The target was the flagellar basal body rod protein FlgB from Ahrensia.

Target sequence: METTSIFSIASTNAQWLSARQATVAGNIANANVTTYKALDTASFADTLNDVTNKMELTNVNHLTGTRSIGDVAIESSGKGVSLEAELAKSSQVRSQTELNTAITSSFHRMLLMTVKP

Starting binder sequence: DDDRKEYISKLLYVLYNDDGFYEEFRGIVDEIVERRIKDNGYSEEEYGRIEDRTYERADFVKEKMKEILISLLNQ

This is the structural model for those sequences.
Amino acid sequence: METTSIFSIASTNAQWLSARQATVAGNIANANVTTYKALDTASFADTLNDVTNKMELTNVNHLTGTRSIGDVAIESSGKGVSLEAELAKSSQVRSQTELNTAITSSFHRMLLMTVKP
Amino acid sequence: DDDRKEYISKLLYVLYNDDGFYEEFRGIVDEIVERRIKDNGYSEEEYGRIEDRTYERADFVKEKMKEILISLLNQ
């Protein structure tokens, strides 16, 4: 049975959120370009599975033309940029980043409590 | 929404896997305990008592973490 740490999962989530933020920013910067196709990250579930199964992730990253930001795969949506959709994603990224920070901080603090006199 | 639920669910999975959680947290707890003792100069006997208490507290913390994550998942 392979063990995955709470903080490793939280770190992967933070990396995924950072990649998603970068993708959203790029889409917004090109919102006025009619031929530009919006980019998206893979889902967090797929990203975590890929990171956990390093052999399969390595094979995917070996393919020429595959986009990624760190361990996070990036794909074209095939659609133009919807500024409203990108702003909604930006809000979601902000909210989920705050959640990740709160969880990580709370759990770290709780571990410190176990060693207090 | 789906990505948020997946994140919380994966954290919960680790906490419900008692063997994996314990072994993972043991490494973290041991490092913290050793640093605390080094900083405070506790005796070997004091070290043993702190270690025992720390593992008892770690079990409590695991259950509290589960409660927090379940609450967040229901939002």

All structures and binding effects described here were computed, not measured.

## Step 1: Leu11, Phe25, Arg53

The first mutations were L11R/F25S/R53K. Binder Leu11 lay against target Ile6, Ile9 and Ile103, Phe25 against target Leu111, and Arg53 hydrogen-bonded to the target's Lys116 backbone. In the model, the set appeared to impair binding severely relative to the starting design, which remained the reference. No reliable pose emerged, perhaps because charged and polar groups had replaced hydrophobic contacts.

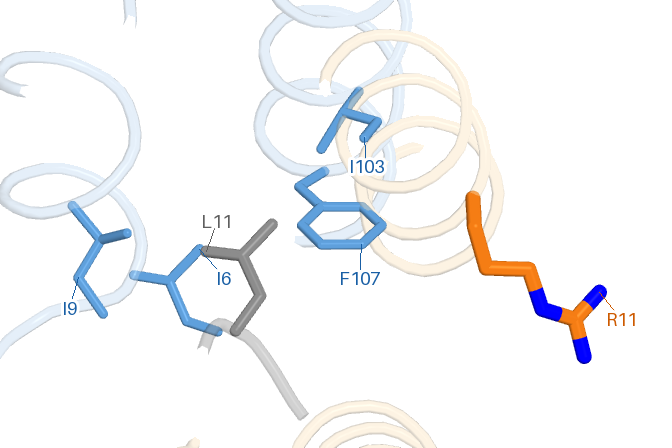
L11R overlaid on the reference pose near Ile6, Ile9 and Ile103, with the old side chain gray, the new one orange and target residues blue. Here and below, any dashes link polar atoms that lie close in one sampled model; some don't hold up in repeat predictions, and the text doesn't count them.

## Step 2: Val14, Ile28, Leu69

Before V14A/I28P/L69A, the binder's Val14, Ile28 and Leu69 touched target Ile6, Leu111 and Phe107, respectively. The set seemed binding-neutral in the prediction and was not kept. Ala14 only grazed the target, Pro28 met target Val115, and Ala69 lost contact. New packing by binder Tyr7 and Met65 may have compensated.

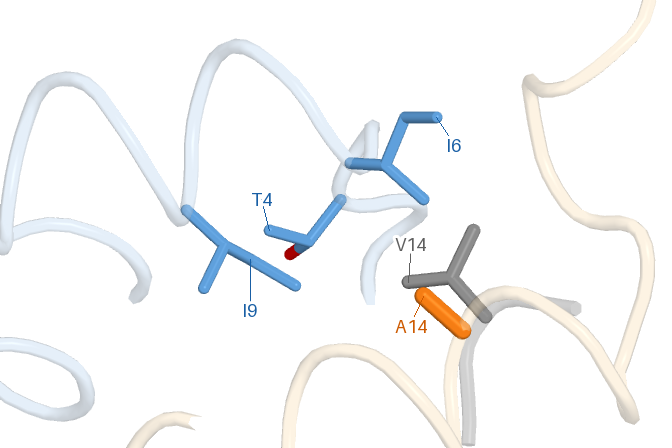
V14A beside target Thr4, Ile6 and Ile9.

## Step 3: Glu24, Ala58, Ile68

Next came E24L/A58F/I68Y. Binder Glu24 hydrogen-bonded to target Ser5 and the Ile6 backbone, Ala58 grazed target Thr114, and Ile68 touched target Phe107 and Met110. The predicted outcome was essentially no change, so the reference stood. Leu24 reached target Phe7, Tyr68 met Ile103 and Ser106, and Phe58 added little. Fresh packing possibly offset the lost hydrogen bonds.

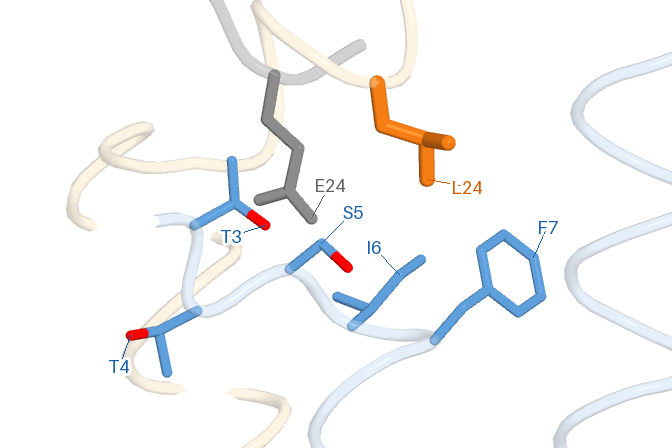
E24L near target Ser5, Ile6 and Phe7.

## Step 4: Ile8, Phe21, Arg57

Binder Ile8 skimmed target Leu99, Phe21 touched target Ile6, and Arg57 bonded to the backbone of target Met113, Lys116 and Pro117. Following I8P/F21K/R57Y, the binder was expected to bind far less tightly, and the set was dropped. It could not be placed confidently. Proline may have disrupted the first helix, and tyrosine cannot reproduce arginine's spread of hydrogen bonds.

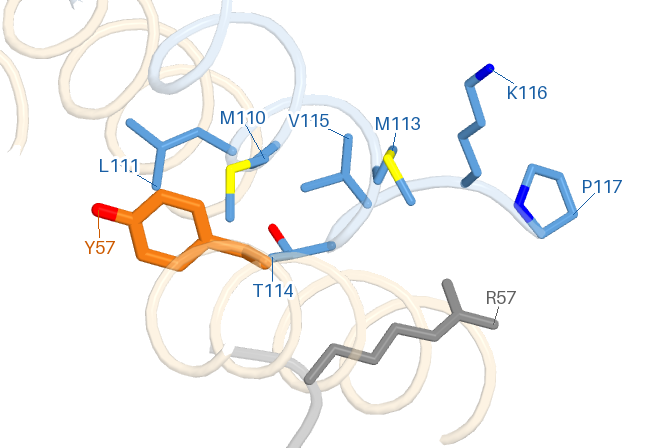
R57Y overlaid on the reference pose near target Met113, Lys116 and Pro117.

## Step 5: Arg4, Tyr7, Leu11

In R4F/Y7S/L11R, the binder gave up Arg4 on target Leu99, Leu11 on its isoleucine patch, and Tyr7, which sat among target Ile9, Ala10, Asn13 and Phe44 and hydrogen-bonded to Asn100. As modeled, this appeared to impair binding greatly and was rejected. The pose shifted, with Phe4 taking over much of the tyrosine's site and Arg11 bonding to the target's Thr4 backbone. A ring supplied from another position apparently could not make up for the losses.

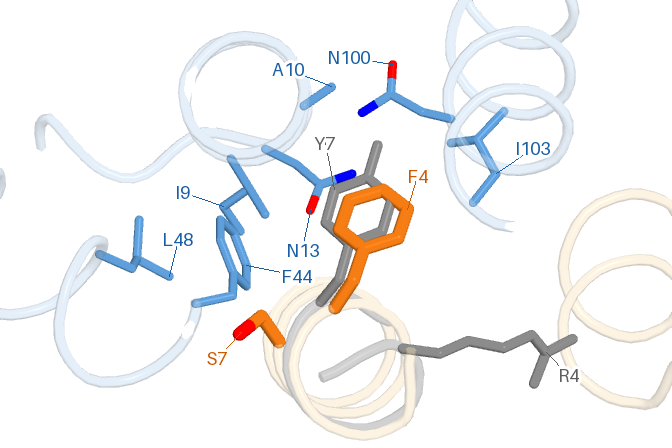
R4F/Y7S near target Ile9, Asn13, Phe44 and Asn100.

## Step 6: Asp3, Leu11, Phe21

D3P/L11I/F21I altered binder Leu11 and Phe21, both touching target Ile6, and Asp3, which lay on target Trp16 and Phe44 and bonded to the latter's backbone. The calculation suggested badly hurt binding, and the set was discarded. Pro3 kept only target Trp16, Ile11 kept only Ile6, and Ile21 moved to Phe107. The first helix had probably lost much of its grip.

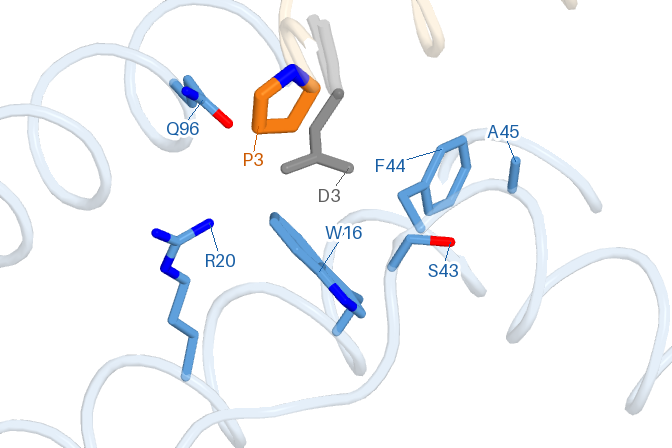
D3P beside target Trp16, Arg20 and Phe44.

## Step 7: Asp3, Arg36, Val61

D3K/R36D/V61H again replaced binder Asp3 at target Trp16 and Phe44, along with Arg36, which skimmed the target's C-terminus, and Val61, on target Met110 and Thr114. The computed outcome was a large loss, leaving the reference unchanged. No trustworthy pose was found. Lys3 might have been repelled by target Arg20, and histidine may have been too polar or bulky for the valine's place.

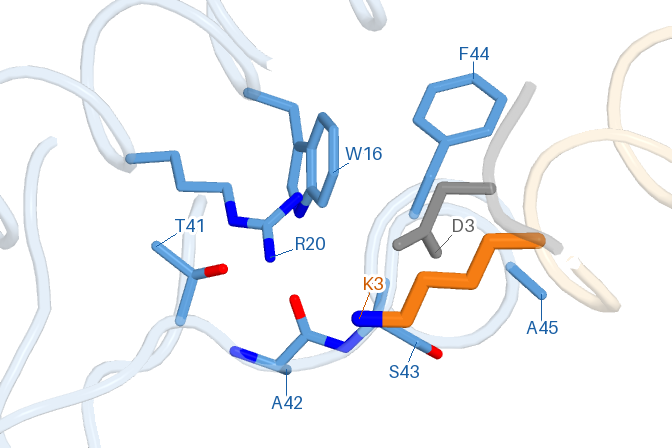
D3K overlaid on the reference pose near target Trp16, Arg20 and Phe44.

## Step 8: Leu15, Glu24, Arg53

Binder Leu15 touched target Ile6, while Glu24 and Arg53 hydrogen-bonded near opposite ends of the target chain. After L15F/E24A/R53K, the binder was predicted to bind less tightly, so the set was not adopted. Phe15 still met Ile6, but Ala24 only brushed target Thr3 and Lys53 made no lasting contact. Polar links were lost with little in return, a plausible cause.

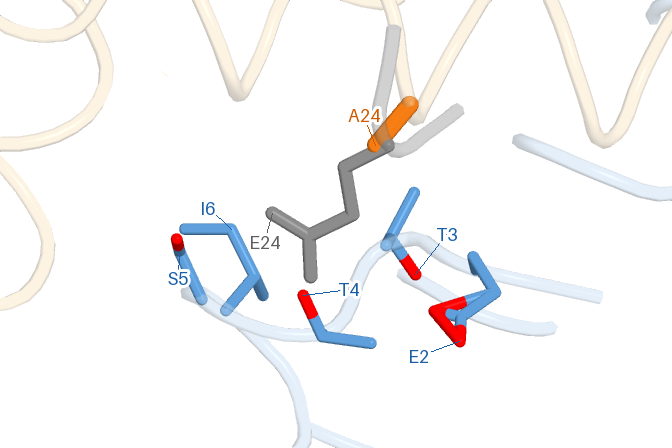
E24A near target Thr3, Ser5 and Ile6.

## Step 9: Arg4, Arg36, Arg53

R4L/R36W/R53Q removed binder Arg4 from target Leu99, and Arg36 and Arg53 from the target's tail. The modeled change appeared to impair binding and was set aside. Leu4 touched target Gln96 and Leu99, but neither Trp36 nor Gln53 engaged, and binder Thr54 released target Thr114. A looser hold on the tail likely outweighed the added packing.

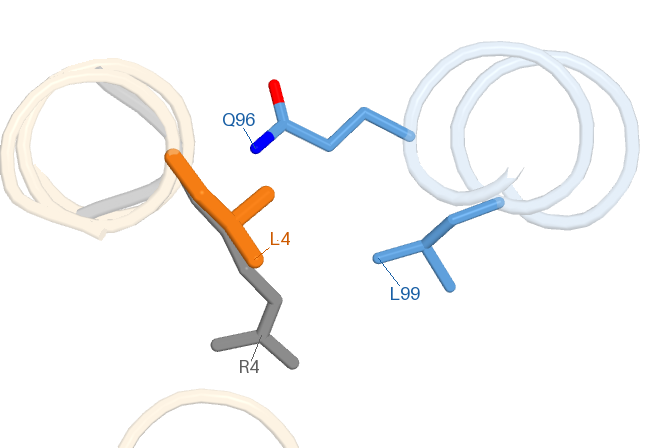
R4L beside target Gln96 and Leu99.

## Step 10: Val14, Val33, Ala58

Before V14L/V33I/A58T, binder Val14 touched target Ile6, Val33 had no steady partner, and Ala58 grazed target Thr114. The set seemed neutral for predicted binding and was not retained. Leu14 spread across target Thr4, Ser5, Ile6 and Ile9, while Ile33 and Thr58 stayed marginal. The contacts did not explain why broader packing brought no gain.

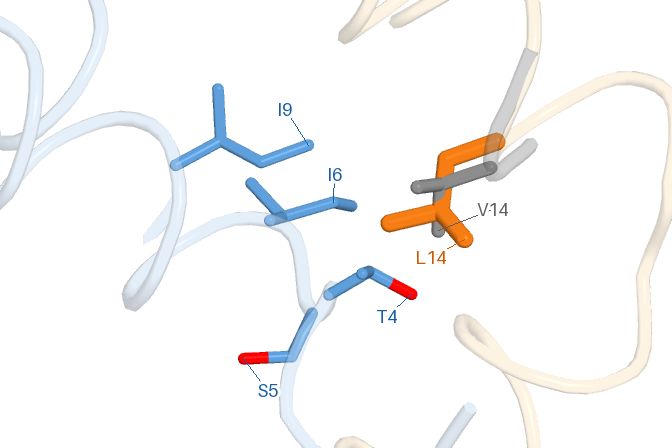
V14L with target Thr4, Ser5, Ile6 and Ile9.

## Step 11: Asn17, Arg36, Arg57

N17L/R36Q/R57T changed the binder's unengaged loop residue Asn17, the peripheral Arg36, and Arg57, which bonded along the target's C-terminal backbone. The predicted outcome was a heavy loss, and the reference held. Leu17 stayed free and Gln36 bonded to the target's Val115 backbone, but Thr57 merely rested on target Thr114. Threonine was probably too short to replace the arginine's hydrogen bonds.

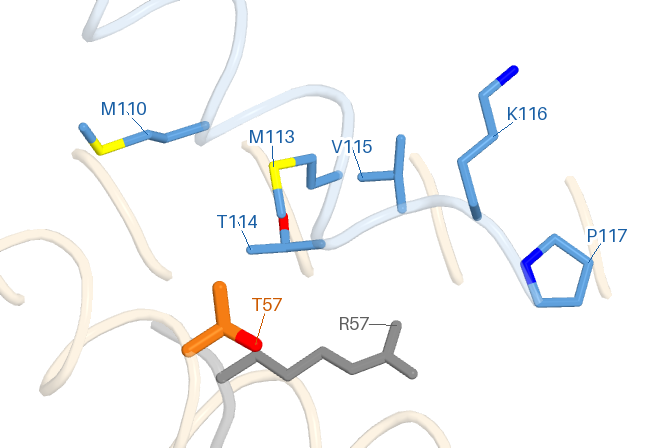
R57T near target Met113, Thr114, Lys116 and Pro117.

## Step 12: Tyr7, Lys10, Ile32

Binder Tyr7 filled the site around target Phe44 and Asn100, Lys10 touched target Ile9 and Leu48, and Ile32 touched target Leu112 and Val115. With Y7F/K10A/I32F, the binder was expected to bind more tightly and became the reference. Phe7 kept the ring's packing without the Asn100 hydrogen bond, Ala10 kept target Ile9, and Phe32 kept Val115. Shedding polar groups beside hydrophobic surface may have helped, though no mutation was tested alone.

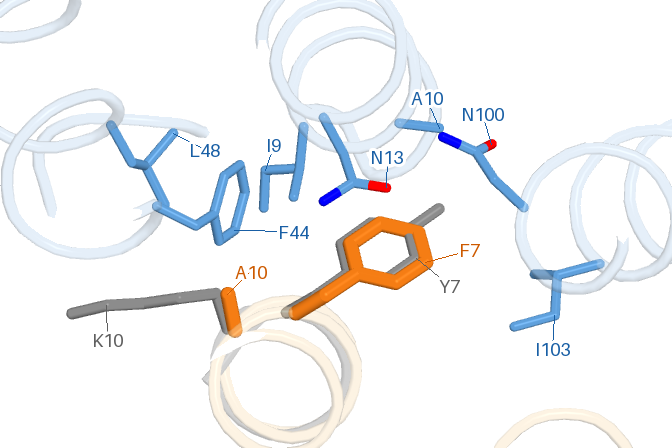
Y7F/K10A near target Ile9, Phe44, Leu48 and Asn100.

## Step 13: Leu11, Arg53, Val61

L11Y/R53K/V61T replaced binder Leu11 on the target's isoleucines, Arg53 on target Pro117, and Val61 on target Met110 and Thr114. In the model, it appeared to impair binding and was rejected. Tyr11 reached further, to target Ala10 and Phe107, and Thr61 hydrogen-bonded to Thr114. However, Lys53 disengaged and binder Ala10's neighbor in the helix, Phe7, lost some packing, as did Thr54 and Arg57. Those losses probably outweighed the gains.

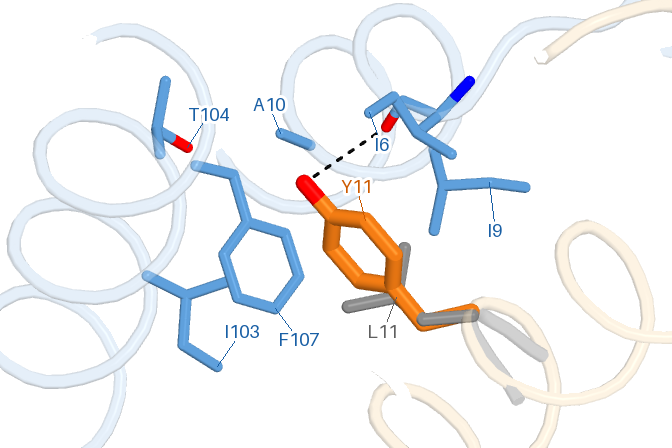
L11Y among target Ile6, Ile9, Ile103 and Phe107.

## Step 14: Ala10, Asp18, Met65

Before A10L/D18W/M65Y, binder Ala10 touched target Ile9, Asp18 had no steady contact, and Met65 nestled among target Phe107, Met110 and Leu111. These mutations seemed to hurt predicted binding severely and were dropped. No dependable pose resulted. Every side chain grew, and a rigid tyrosine may not have fitted where flexible methionine had.

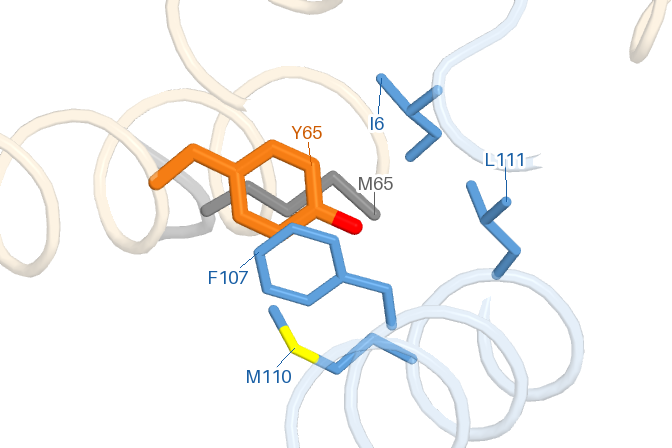
M65Y overlaid on the reference pose near target Phe107, Met110 and Leu111.

## Step 15: Val14, Gly20, Thr54

V14A/G20V/T54A changed binder Val14 on target Ile6, Gly20 just beside target Thr4, and Thr54 on target Thr114 and Val115. The computed outcome was an improvement, and this became the reference. Val20 packed against target Thr4 and Ser5, Ala54 retained Thr114, and Ala14 made only glancing contact. Valine plausibly filled space that glycine had left empty, while alanines generally favor helices.

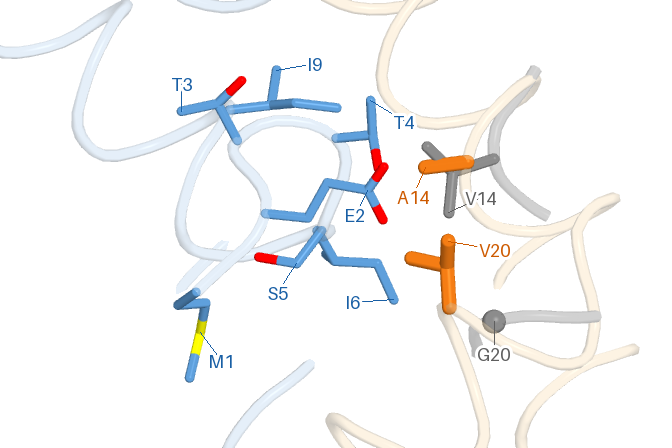
V14A/G20V near target Thr4, Ser5 and Ile6.

## Step 16: Glu24, Arg53, Met65

Binder Glu24 bonded to target Ser5, Arg53 touched target Pro117, and Met65 lay on target Phe107, Met110 and Leu111. Following E24Q/R53T/M65T, predicted binding was weaker, so the reference stayed. Gln24 bonded to the target's Ile6 backbone instead, Thr53 lost contact, and Thr65 kept only Phe107. Binder Ile68 also let go, suggesting that the third helix sat less snugly.

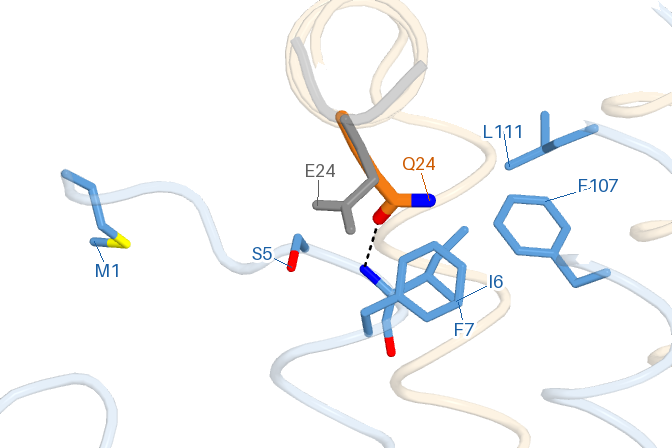
E24Q beside target Ser5, Ile6 and Phe7.

## Step 17: Ile8, Ala14, Ile37

Before I8L/A14S/I37A, binder Ile8 touched target Leu99, Ala14 skimmed target Thr4, Ile6 and Ile9, and Ile37 had no steady partner. The modeled set appeared to enhance binding and became the reference. Leu8 kept Leu99, Ala37 stayed clear, and Ser14 hydrogen-bonded to the target's Thr4 backbone. A small hydroxyl-bearing side chain likely suited this exposed loop.

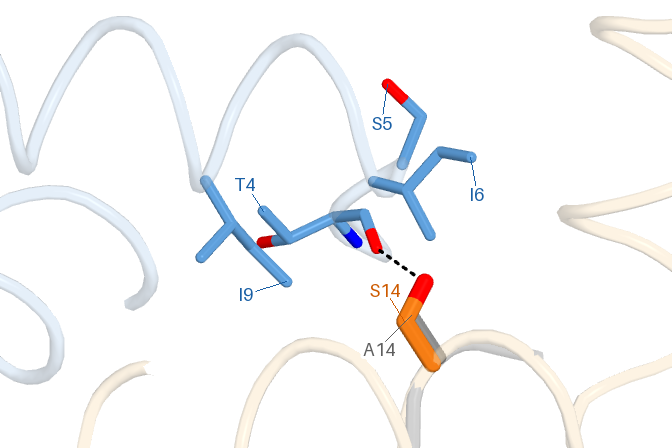
A14S near target Thr4, Ser5, Ile6 and Ile9.

## Step 18: Ser14, Ile50, Ile68

S14A/I50L/I68M replaced binder Ser14, bonded to target Thr4, Ile50, grazing target Val115, and Ile68, on target Phe107 and Met110. It seemed to hurt binding in the prediction and was not kept. Leu50 packed on Val115, and Met68 traded target Met110 for Ile103 and Ser106. Ala14 lost the hydrogen bond, consistent with a useful serine, although binder Arg53 also loosened its hold.

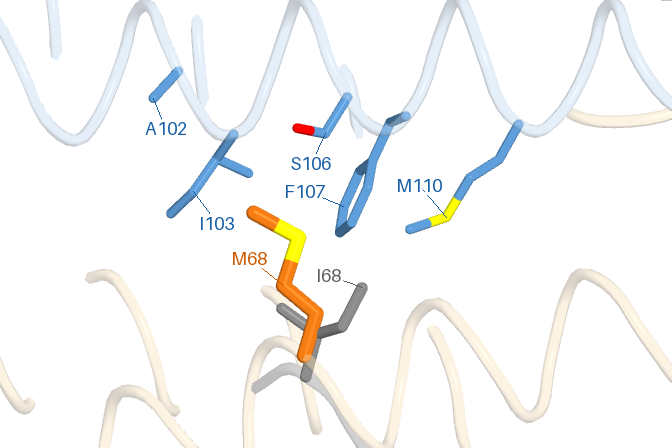
I68M near target Ile103, Ser106, Phe107 and Met110.

## The resulting design

The best design came from step 17 and carried Y7F/I8L/K10A/V14S/G20V/I32F/I37A/T54A. It was predicted to bind far better than the start, with a confidently modeled interface.

Final binder sequence: DDDRKEFLSALLYSLYNDDVFYEEFRGIVDEFVERRAKDNGYSEEEYGRIEDRAYERADFVKEKMKEILISLLNQ

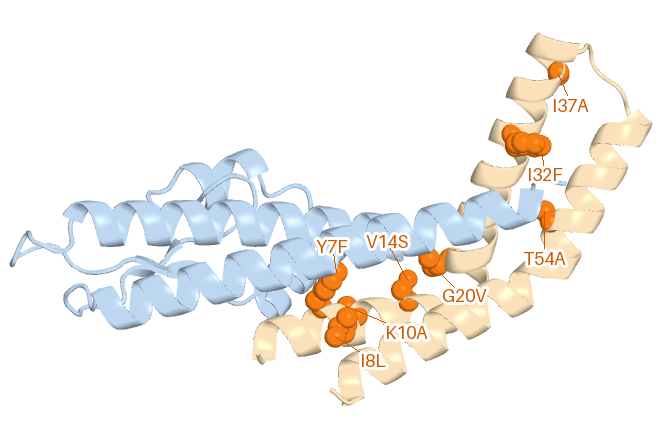
The final complex, with the target pale blue, the binder pale orange and side chains that differ from the start as orange spheres.

## What FlgB wants from a binder

The predictions favored a hydrophobic center. On the binder, that meant an aromatic ring at position 7 by target Ile9, Phe44 and Asn100, and leucine at 11 against target Ile6, Ile9 and Ile103. Binder Val61, Met65 and Ile68 covered the target's Phe107 to Thr114 stretch, with Phe21 on target Leu111.

At the edges, they favored polar anchors. Binder Asp3 bonded to the target's Phe44 backbone and, in the final model, formed a salt bridge with target Arg20. Binder Ser14, Val20 and Glu24 held the target's N-terminal loop, while the long Arg53 and Arg57 hydrogen-bonded to its C-terminal backbone.

The predictions argued against charge at binder position 11, losing the ring at 7 or 21, replacing Asp3 or either anchoring arginine, and polar or bulky substitutes at 61 and 65. Because mutations always came in groups, each of these preferences remains an inference.